# Nanobody variants against a beta-lactamase hydrolase-like protein

The target is the beta-lactamase hydrolase-like protein phosphatase-like domain-containing protein from Betaproteobacteria.

Target sequence: MQITKINDLYSATGQINVDDLDQISENGFKTIICFRPQDEDKENQPKHDILKKEAKKRGLSFVSLPVIPGQVTDDNINQFSKEFSKNEQPILGYCRSGGRAKSIYQAYEQHQKN

Starting nanobody, numbered sequentially along the chain: QVQLQESGGGLVQAGDSLRLSCTTSGSGYGNIQMGWFRQAPGEEREFGASIYDGDITEYADSVKGRFTISRDNAKNTVYLQMNSLKAEDTAVYYCAANVIDFRRGGSIYIYWGQGTQVTVSS

This is the structural model for those sequences.
């Protein structure tokens, strides 16, 4: 699992699995945000309900905020702003490769400046 | 505004390679990602590949291992190298630019090319 630290409050990564959750908790994250729609990849995508249940066992919150690949929208940023301020930090955002998770935060920061 | 110019489509045989190009122009925008989508006859447009800031790439399962997205920032161009083409890769391929408009408070836009036909015959 390769995590890209954006700042003290937010990091981005690619797809996580149940086996990653202990490391995520030990690294001090409090909330996971999933930007993948469920069944984006029918064969290789872990079920969100399973990840959520396993995260809860480790004291981690799990939030779904689906973002279509290549199609970040203003609505995605508005929803992210709500979840980012509402949930315990630091937050780990993930998608398939980490690109959406990184891009959402960059866009969120741009919105805050304006 | 962002303008997109696609090239490189055509008719090829199964097993062949083809390279698509998409050149962008415009100013006042930050690039979230550049990507390629495709639409086969009678189907919805589907994600193919994307490249994000820092050269992070993402691929749909159907093309992973056969297609490679890359870019040349000096030319403002994104490429899709398509190897081992199959009949099921036949589609119109659309370039897309997902951007932030710095002049409009960071509003998010997606600009689409007009599409380029890729036809793979047996």

All structures and outcomes here are computed predictions, not laboratory measurements.

## 1. D53L and I108D

True or false: D53L with I108D would impair recognition of the target?

True, predicted recognition falls sharply, and no reliable pose emerges. The binder's Asp53, in CDR2, only grazes target Lys102 and Gln106, while its Ile108, in CDR3, packs against target Val72, Thr73 and Asp74. An aspartate there may repel that Asp74. The starting design remains the baseline.

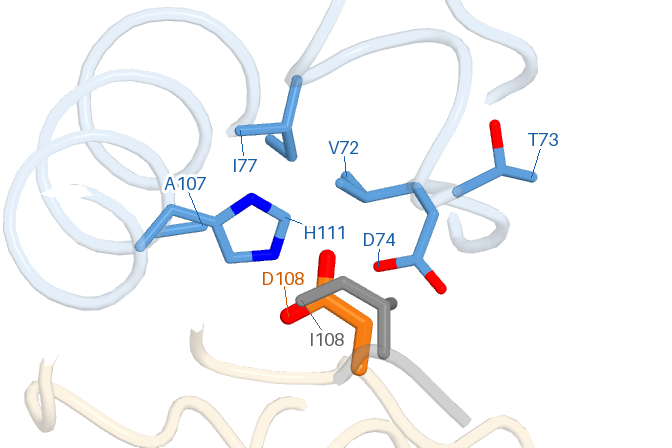
I108D overlaid on the baseline pose near target Val72, Thr73 and Asp74, with the old side chain gray, the new one orange and target residues blue. Only one of the repeated predictions is pictured each time, with dashes for its possible hydrogen bonds; the discussion ignores those that don't recur across predictions.

## 2. N98M and G105Q

Is binding enhanced by N98M and G105Q, both in CDR3?

No, predicted binding is greatly diminished. The binder's Asn98 touches target Gly70, Gln71 and Val72 and hydrogen-bonds to the Val72 backbone. Methionine cannot donate that bond and keeps only the Val72 packing. Gln105 gains a backbone bond to target Asn114, apparently too little to compensate.

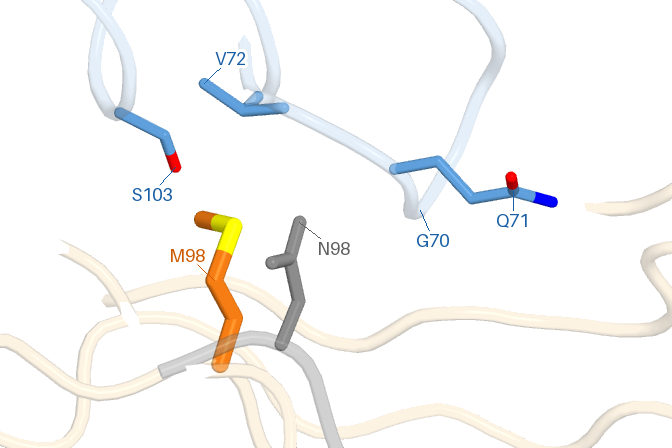
N98M beside target Gly70, Gln71 and Val72.

## 3. G105Y and I110H

Say we put G105Y and I110H into CDR3. Gain, loss or no real change?

A large predicted loss. Tyr105 engages target Asn114, and His110 trades packing on target Gln71 for Thr73 and a bond to the Val72 backbone. Meanwhile the binder's Gln33 and Asn98 lose contacts with target Gly70, so the new interactions may unsettle the existing fit.

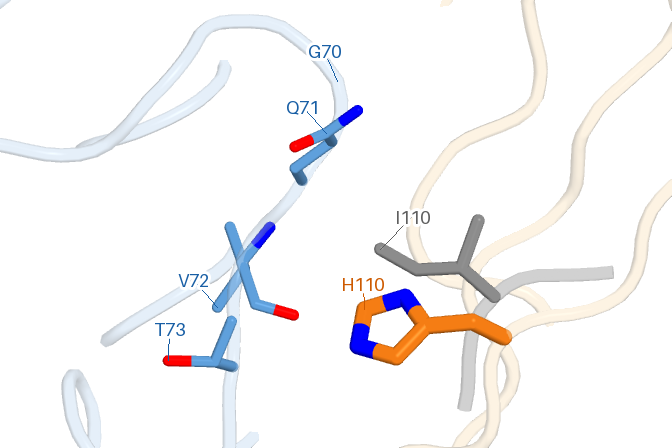
I110H beside target Gln71, Val72 and Thr73.

## 4. I32L and Y52F

With I32L in CDR1 and Y52F in CDR2, does the binder hold on as well as before?

Yes, and the predicted hold is better. Leu32 keeps isoleucine's packing on target Val72, adds Gln106 and Ala107, and makes a backbone bond to Ser103. Phe52, lacking tyrosine's hydroxyl, adds target Ser103 to Gly99 and Arg100. Both seem to sit more snugly against the target helix, and both enter the baseline.

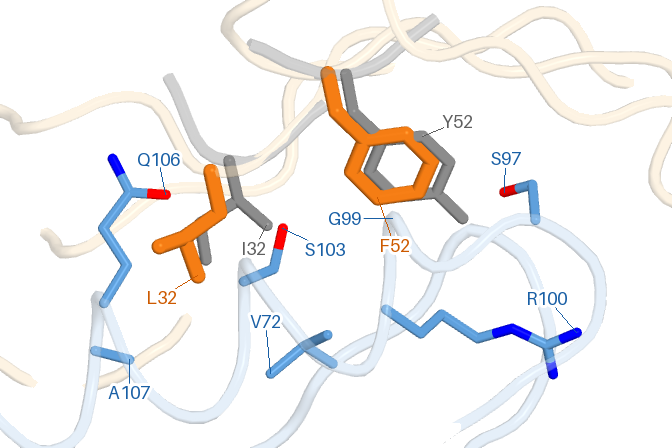
I32L and Y52F near target Val72, Gly99, Arg100, Ser103, Gln106 and Ala107.

## 5. G106N and I108A

What do G106N and I108A, both in CDR3, do to the interaction?

They are predicted to loosen it severely, leaving no dependable pose. In the baseline, the backbones of binder Gly106 and Ile108 bond to target His111 and Asp74, respectively. Alanine offers less packing surface and asparagine less flexibility, but without a pose the cause is unclear.

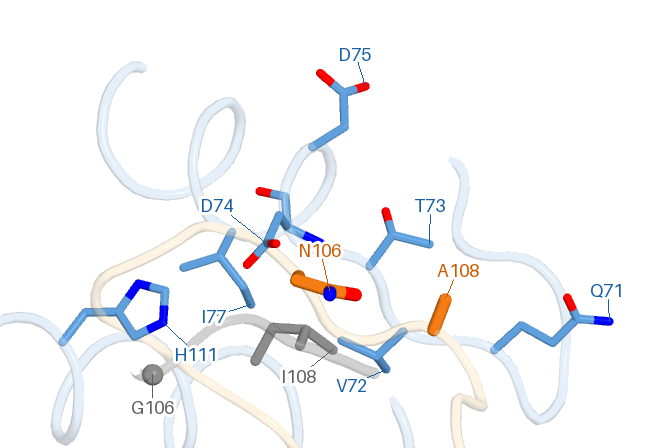
G106N and I108A overlaid on the baseline pose near target Val72, Asp74 and His111.

## 6. G106S and S107A

True or false: G106S with S107A would impair recognition?

False, predicted recognition stays about steady. Ser106 exchanges glycine's backbone bond to target His111 for a hydrogen bond to Asn114, plausibly an even trade. Ala107, like the serine before it, only skims target Asp74. Neither mutation is kept.

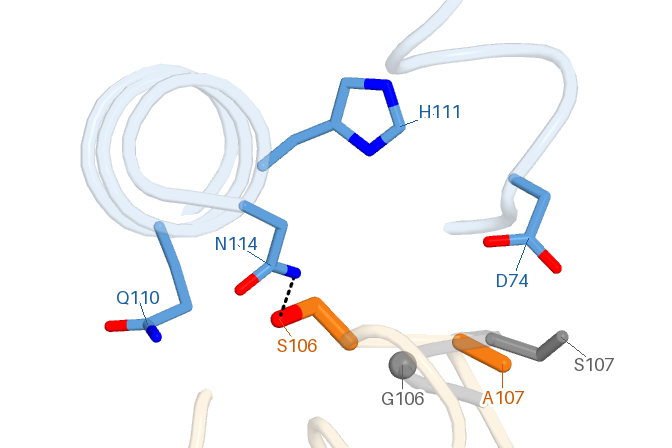
G106S and S107A near target Asp74, His111 and Asn114.

## 7. D53Q and T57N

Do D53Q and T57N, both in CDR2, enhance binding?

No, predicted binding drops steeply, with no trustworthy pose. The baseline's Asp53 makes a backbone bond to target Lys102, and its Thr57 lightly brushes target Ser97. Glutamine removes a negative charge near the lysine, which may contribute.

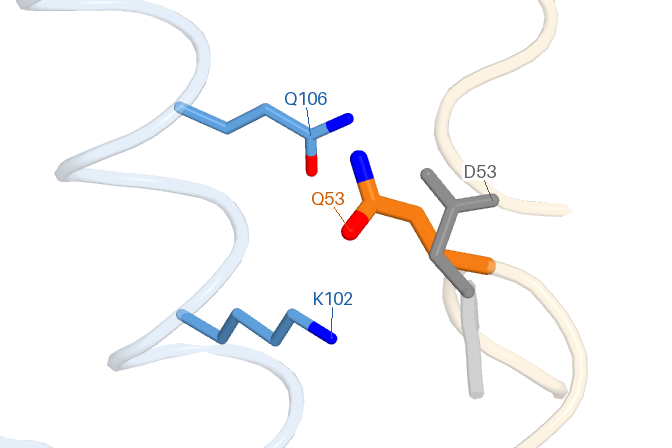
D53Q overlaid on the baseline pose near target Lys102 and Gln106.

## 8. N98L and G106R

Suppose the binder carries N98L and G106R. Gain, loss or no real change?

A predicted loss. Arg106 keeps the backbone bond to target His111 and adds a hydrogen bond to Gln110. Leu98 still packs on target Val72 but, like methionine, cannot bond to its backbone. The binder's Leu32 also loses packing, suggesting a poorer fit nearby.

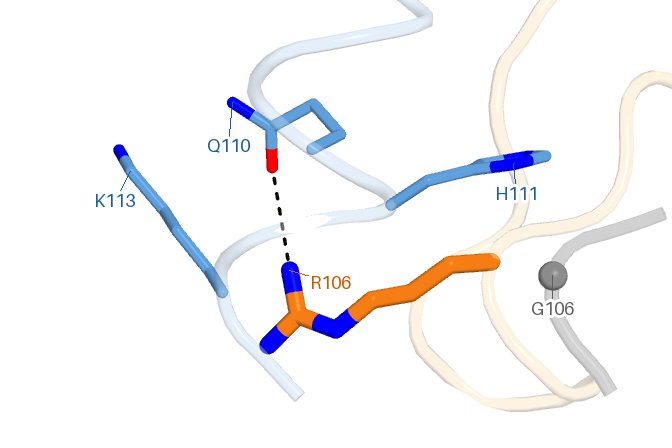
G106R beside target Gln110 and His111.

## 9. F52Y and N98Q

Does the variant with F52Y and N98Q hold the target as well as the baseline?

No, it is predicted to hold less well. Gln98 preserves the bond to the target Val72 backbone and adds Gln71 packing. However, Tyr52 gives up target Ser103, and the binder's Leu32 loses contacts with target Val72, Ser103 and Gln106. The restored hydroxyl or the longer amide may shift the binder.

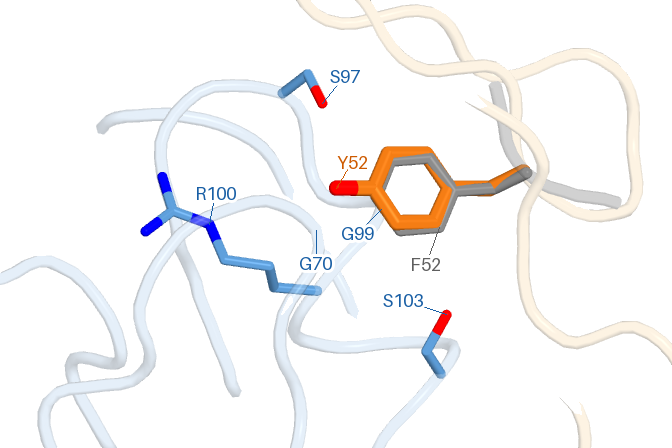
F52Y beside target Gly99, Arg100 and Ser103.

## 10. I100Y and S107K

How do I100Y and S107K, both in CDR3, affect the interaction?

They loosen it greatly in the prediction. Tyr100 stays on target Gln110 but replaces isoleucine's packing on Ala107 with a bond to its backbone. Lys107 forms no salt bridge with nearby target Asp74. The binder's Leu32 and Phe52 both lose helix contacts, perhaps displaced by the bulkier ring.

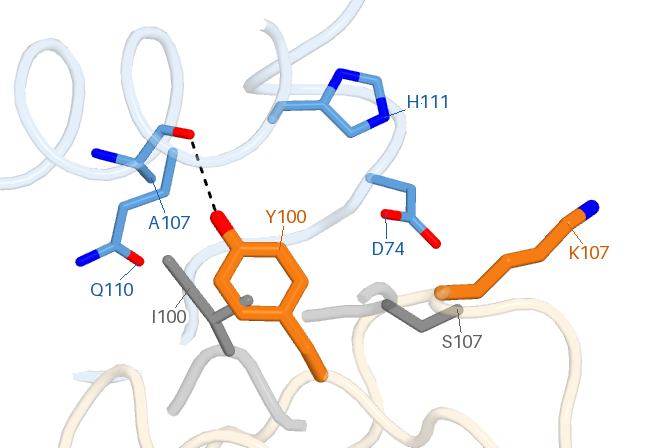
I100Y and S107K near target Asp74, Ala107 and Gln110.

## 11. D53V and S107N

True or false: D53V with S107N would impair recognition?

True, predicted recognition is badly impaired. Val53 loses the backbone bond to target Lys102 and hardly reaches Gln106, while Asn107 remains marginal to target Asp74. A branched, nonpolar residue probably suits the lysine's surroundings less well than aspartate.

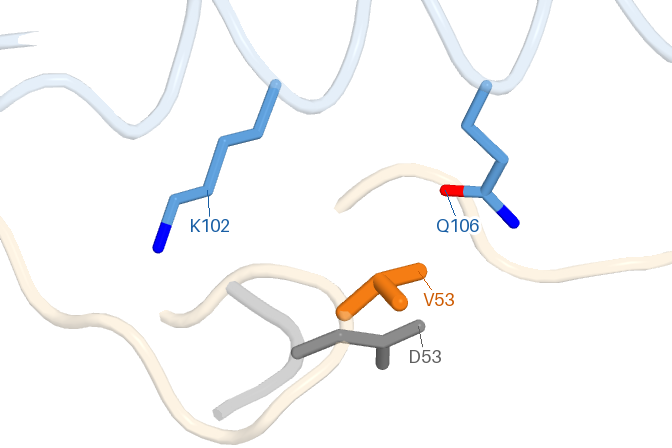
D53V beside target Lys102 and Gln106.

## 12. G54Q and I108Y

Is binding enhanced by G54Q in CDR2 together with I108Y?

No, predicted binding is far weaker, and the pose is uncertain. The binder's Gly54 lies just within reach of target Lys102, and its Ile108 rests on target Val72 to Asp74. Both replacements add bulk, so crowding at either site is plausible.

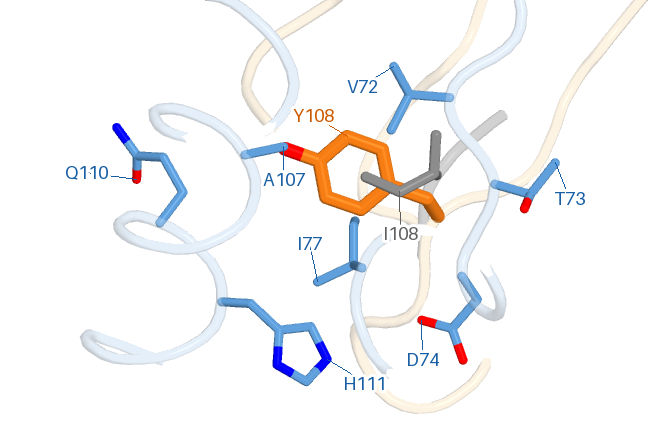
I108Y near target Val72, Thr73 and Asp74.

## 13. F52Y and I108M

Say we combine F52Y with I108M. Gain, loss or no real change?

A loss is predicted. Met108 reproduces isoleucine's contacts with target Val72, Thr73 and Asp74. Tyr52 again loses target Ser103, and the binder's Leu32 again sheds contacts. This repeat of variant 9 points toward the hydroxyl, although neither variant isolates it.

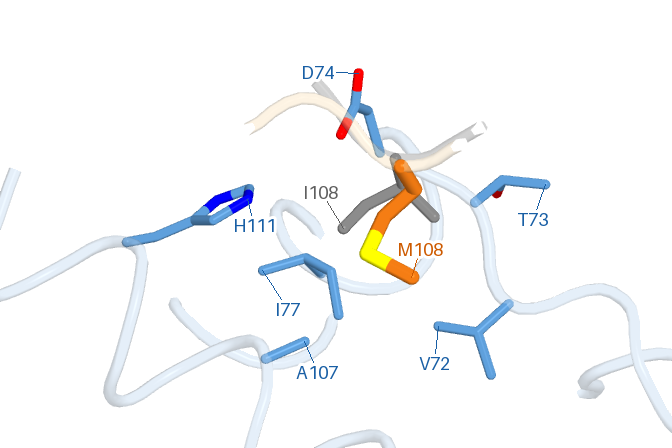
I108M beside target Val72, Thr73 and Asp74.

## 14. E58Y and N98D

With E58Y in CDR2 and N98D, does the binder hold on as well as before?

No, the predicted hold is far poorer, with no credible pose. The binder's Glu58, though close to the like-charged target Glu40, packs on Arg96 and forms a salt bridge with Arg100. Tyrosine cannot make that bridge, and Asp98 lacks asparagine's hydrogen-bond donor. Either could matter.

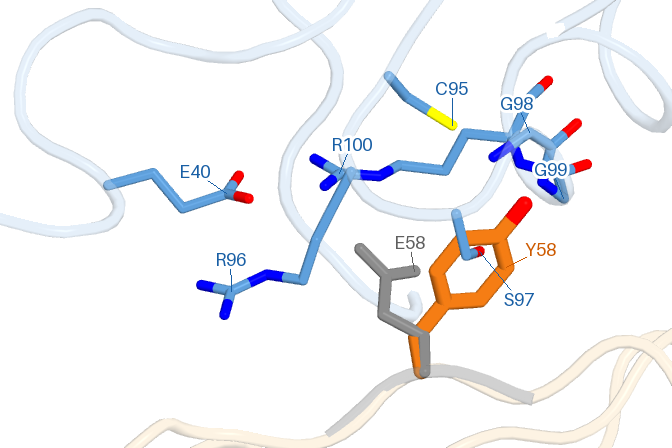
E58Y overlaid on the baseline pose near target Glu40, Arg96 and Arg100.

## 15. I56F and I108L

What do I56F in CDR2 and I108L do to the interaction?

They are predicted to loosen it. Phe56 leaves target Ser97 for Gly99 and Lys102. Leu108 keeps its backbone bond to target Asp74 and trades packing on that residue for Ile77 and Ala107. These exchanges do not clearly explain the decline.

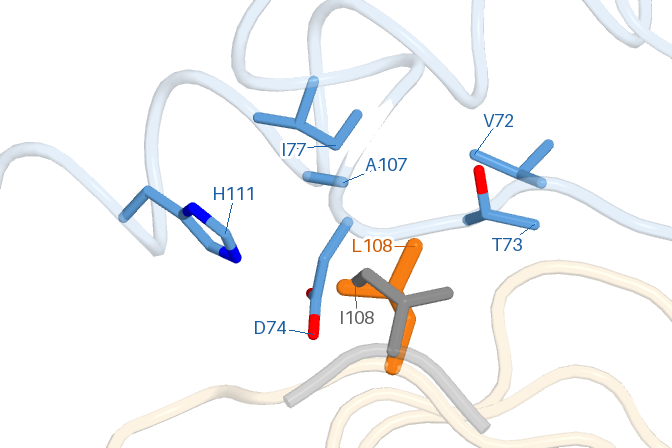
I108L beside target Val72, Asp74, Ile77 and Ala107.

## 16. G106N and Y109V

True or false: G106N with Y109V, both in CDR3, would impair recognition?

False, predicted recognition improves. Asn106 retains glycine's backbone bond to target His111 and adds hydrogen bonds to Asn114 and the Gln110 backbone, as suits an amide at this polar helix end. Binder position 109 makes no lasting target contact before or after, though valine could influence the loop's shape. Both mutations join the baseline.

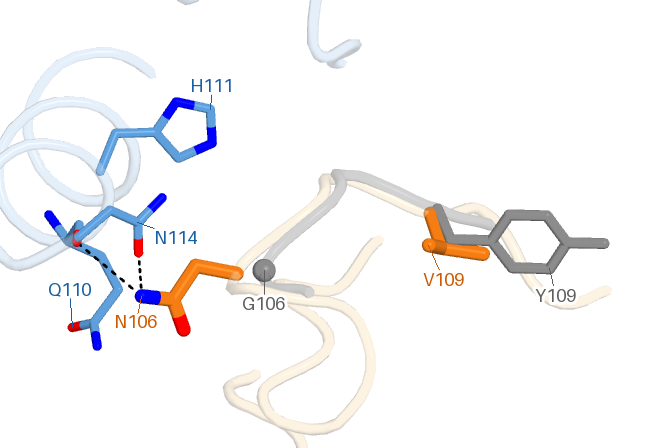
G106N and Y109V, with target Gln110, His111 and Asn114.

## 17. F52E and I108N

Do F52E and I108N enhance binding?

No, predicted binding is much diminished, and no convincing pose is found. The baseline's Phe52 covers target Gly99, Arg100 and Ser103, and its Ile108 now reaches target Ile77 as well as Val72 to Asp74. Polar replacements probably serve these packing sites poorly, even with an arginine near the glutamate.

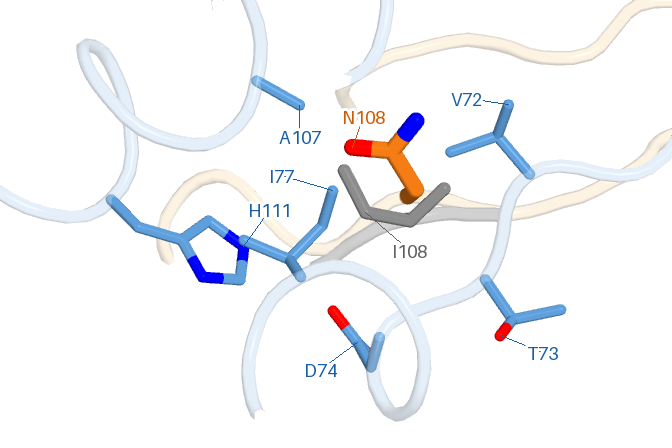
I108N overlaid on the baseline pose near target Val72, Asp74 and Ile77.

## 18. G30F and I108A

Suppose we introduce G30F in CDR1 with I108A. Gain, loss or no real change?

A predicted gain, and both mutations are kept. Where glycine made no consistent contact, Phe30 packs on target Gln106 and Gln110. Ala108 releases target Val72 and Ile77 but keeps Thr73 and Asp74, including the backbone bond. The binder's Asp53 gains a salt bridge to target Lys102 and a hydrogen bond to Gln106.

Asn106 and Ala108 fared badly together in variant 5, so Phe30 or Val109 may be what lets the binder accommodate them.

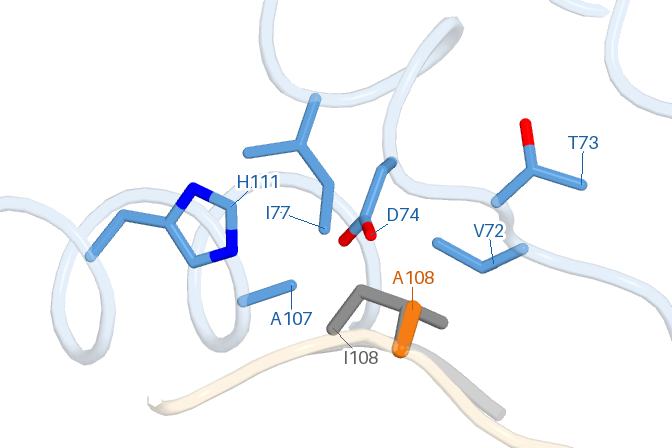
I108A beside target Val72, Thr73, Asp74 and Ile77.

## 19. L32W and G54S

Does the variant with L32W and G54S hold on as well as the baseline?

No, its predicted hold is much weaker. Trp32 touches target Val72, Ser103 and Ala107, just as leucine does, while Ser54 loses glycine's faint contact with target Lys102. The binder's Phe30 and Asp53 both lose packing, suggesting that added bulk pushes neighbors out of place.

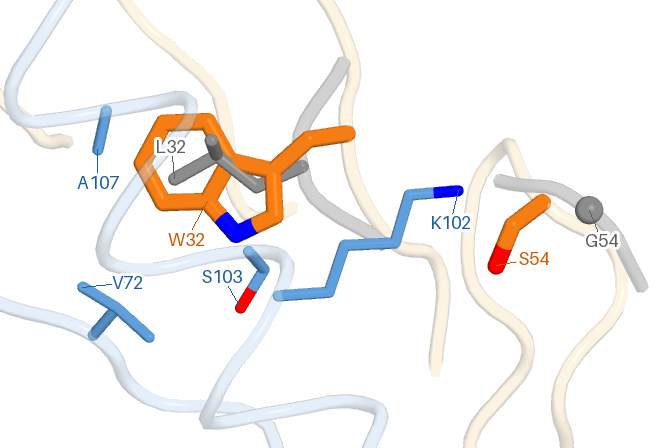
L32W and G54S near target Val72, Lys102, Ser103 and Ala107.

## The resulting design

Variant 18 is the best overall, carrying G30F, I32L, Y52F, G106N, I108A and Y109V. Its modelled interface is confident, and its predicted binding is far better than the starting design's.

Final sequence: QVQLQESGGGLVQAGDSLRLSCTTSGSGYFNLQMGWFRQAPGEEREFGASIFDGDITEYADSVKGRFTISRDNAKNTVYLQMNSLKAEDTAVYYCAANVIDFRRGNSAVIYWGQGTQVTVSS

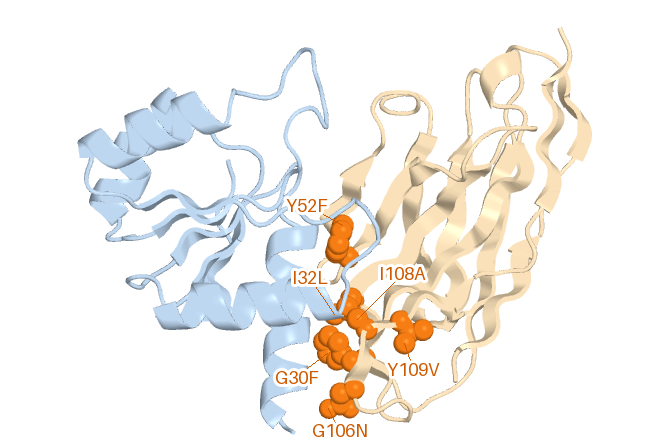
The final complex, with the target pale blue, the binder pale orange and the side chains that differ from the start as orange spheres.

## What this target wants

Every mutation arrives with a partner, so individual preferences are inferences. Along the target helix from Gly99 to Gln110, the predictions favor well-fitted hydrophobic packing from binder Phe30, Leu32, Phe52, Ile100 and Phe102. Binder Gln33 and framework Phe37 and Phe47 cover target Gly70.

They also favor acids at binder positions 53 and 58, facing target Lys102 and Arg100, and asparagines at 98 and 106, bonding to the target Val72 backbone and the helix end around Asn114. Binder position 108 suits a nonpolar residue that keeps its backbone bond to target Asp74: isoleucine or, in the final setting, alanine.

The predictions argue against losing those acids or Asn98, polar residues at binder positions 52 and 108, and extra bulk at 32, 54 and 100. Added contacts are expected to help most when they leave the neighboring fit largely intact.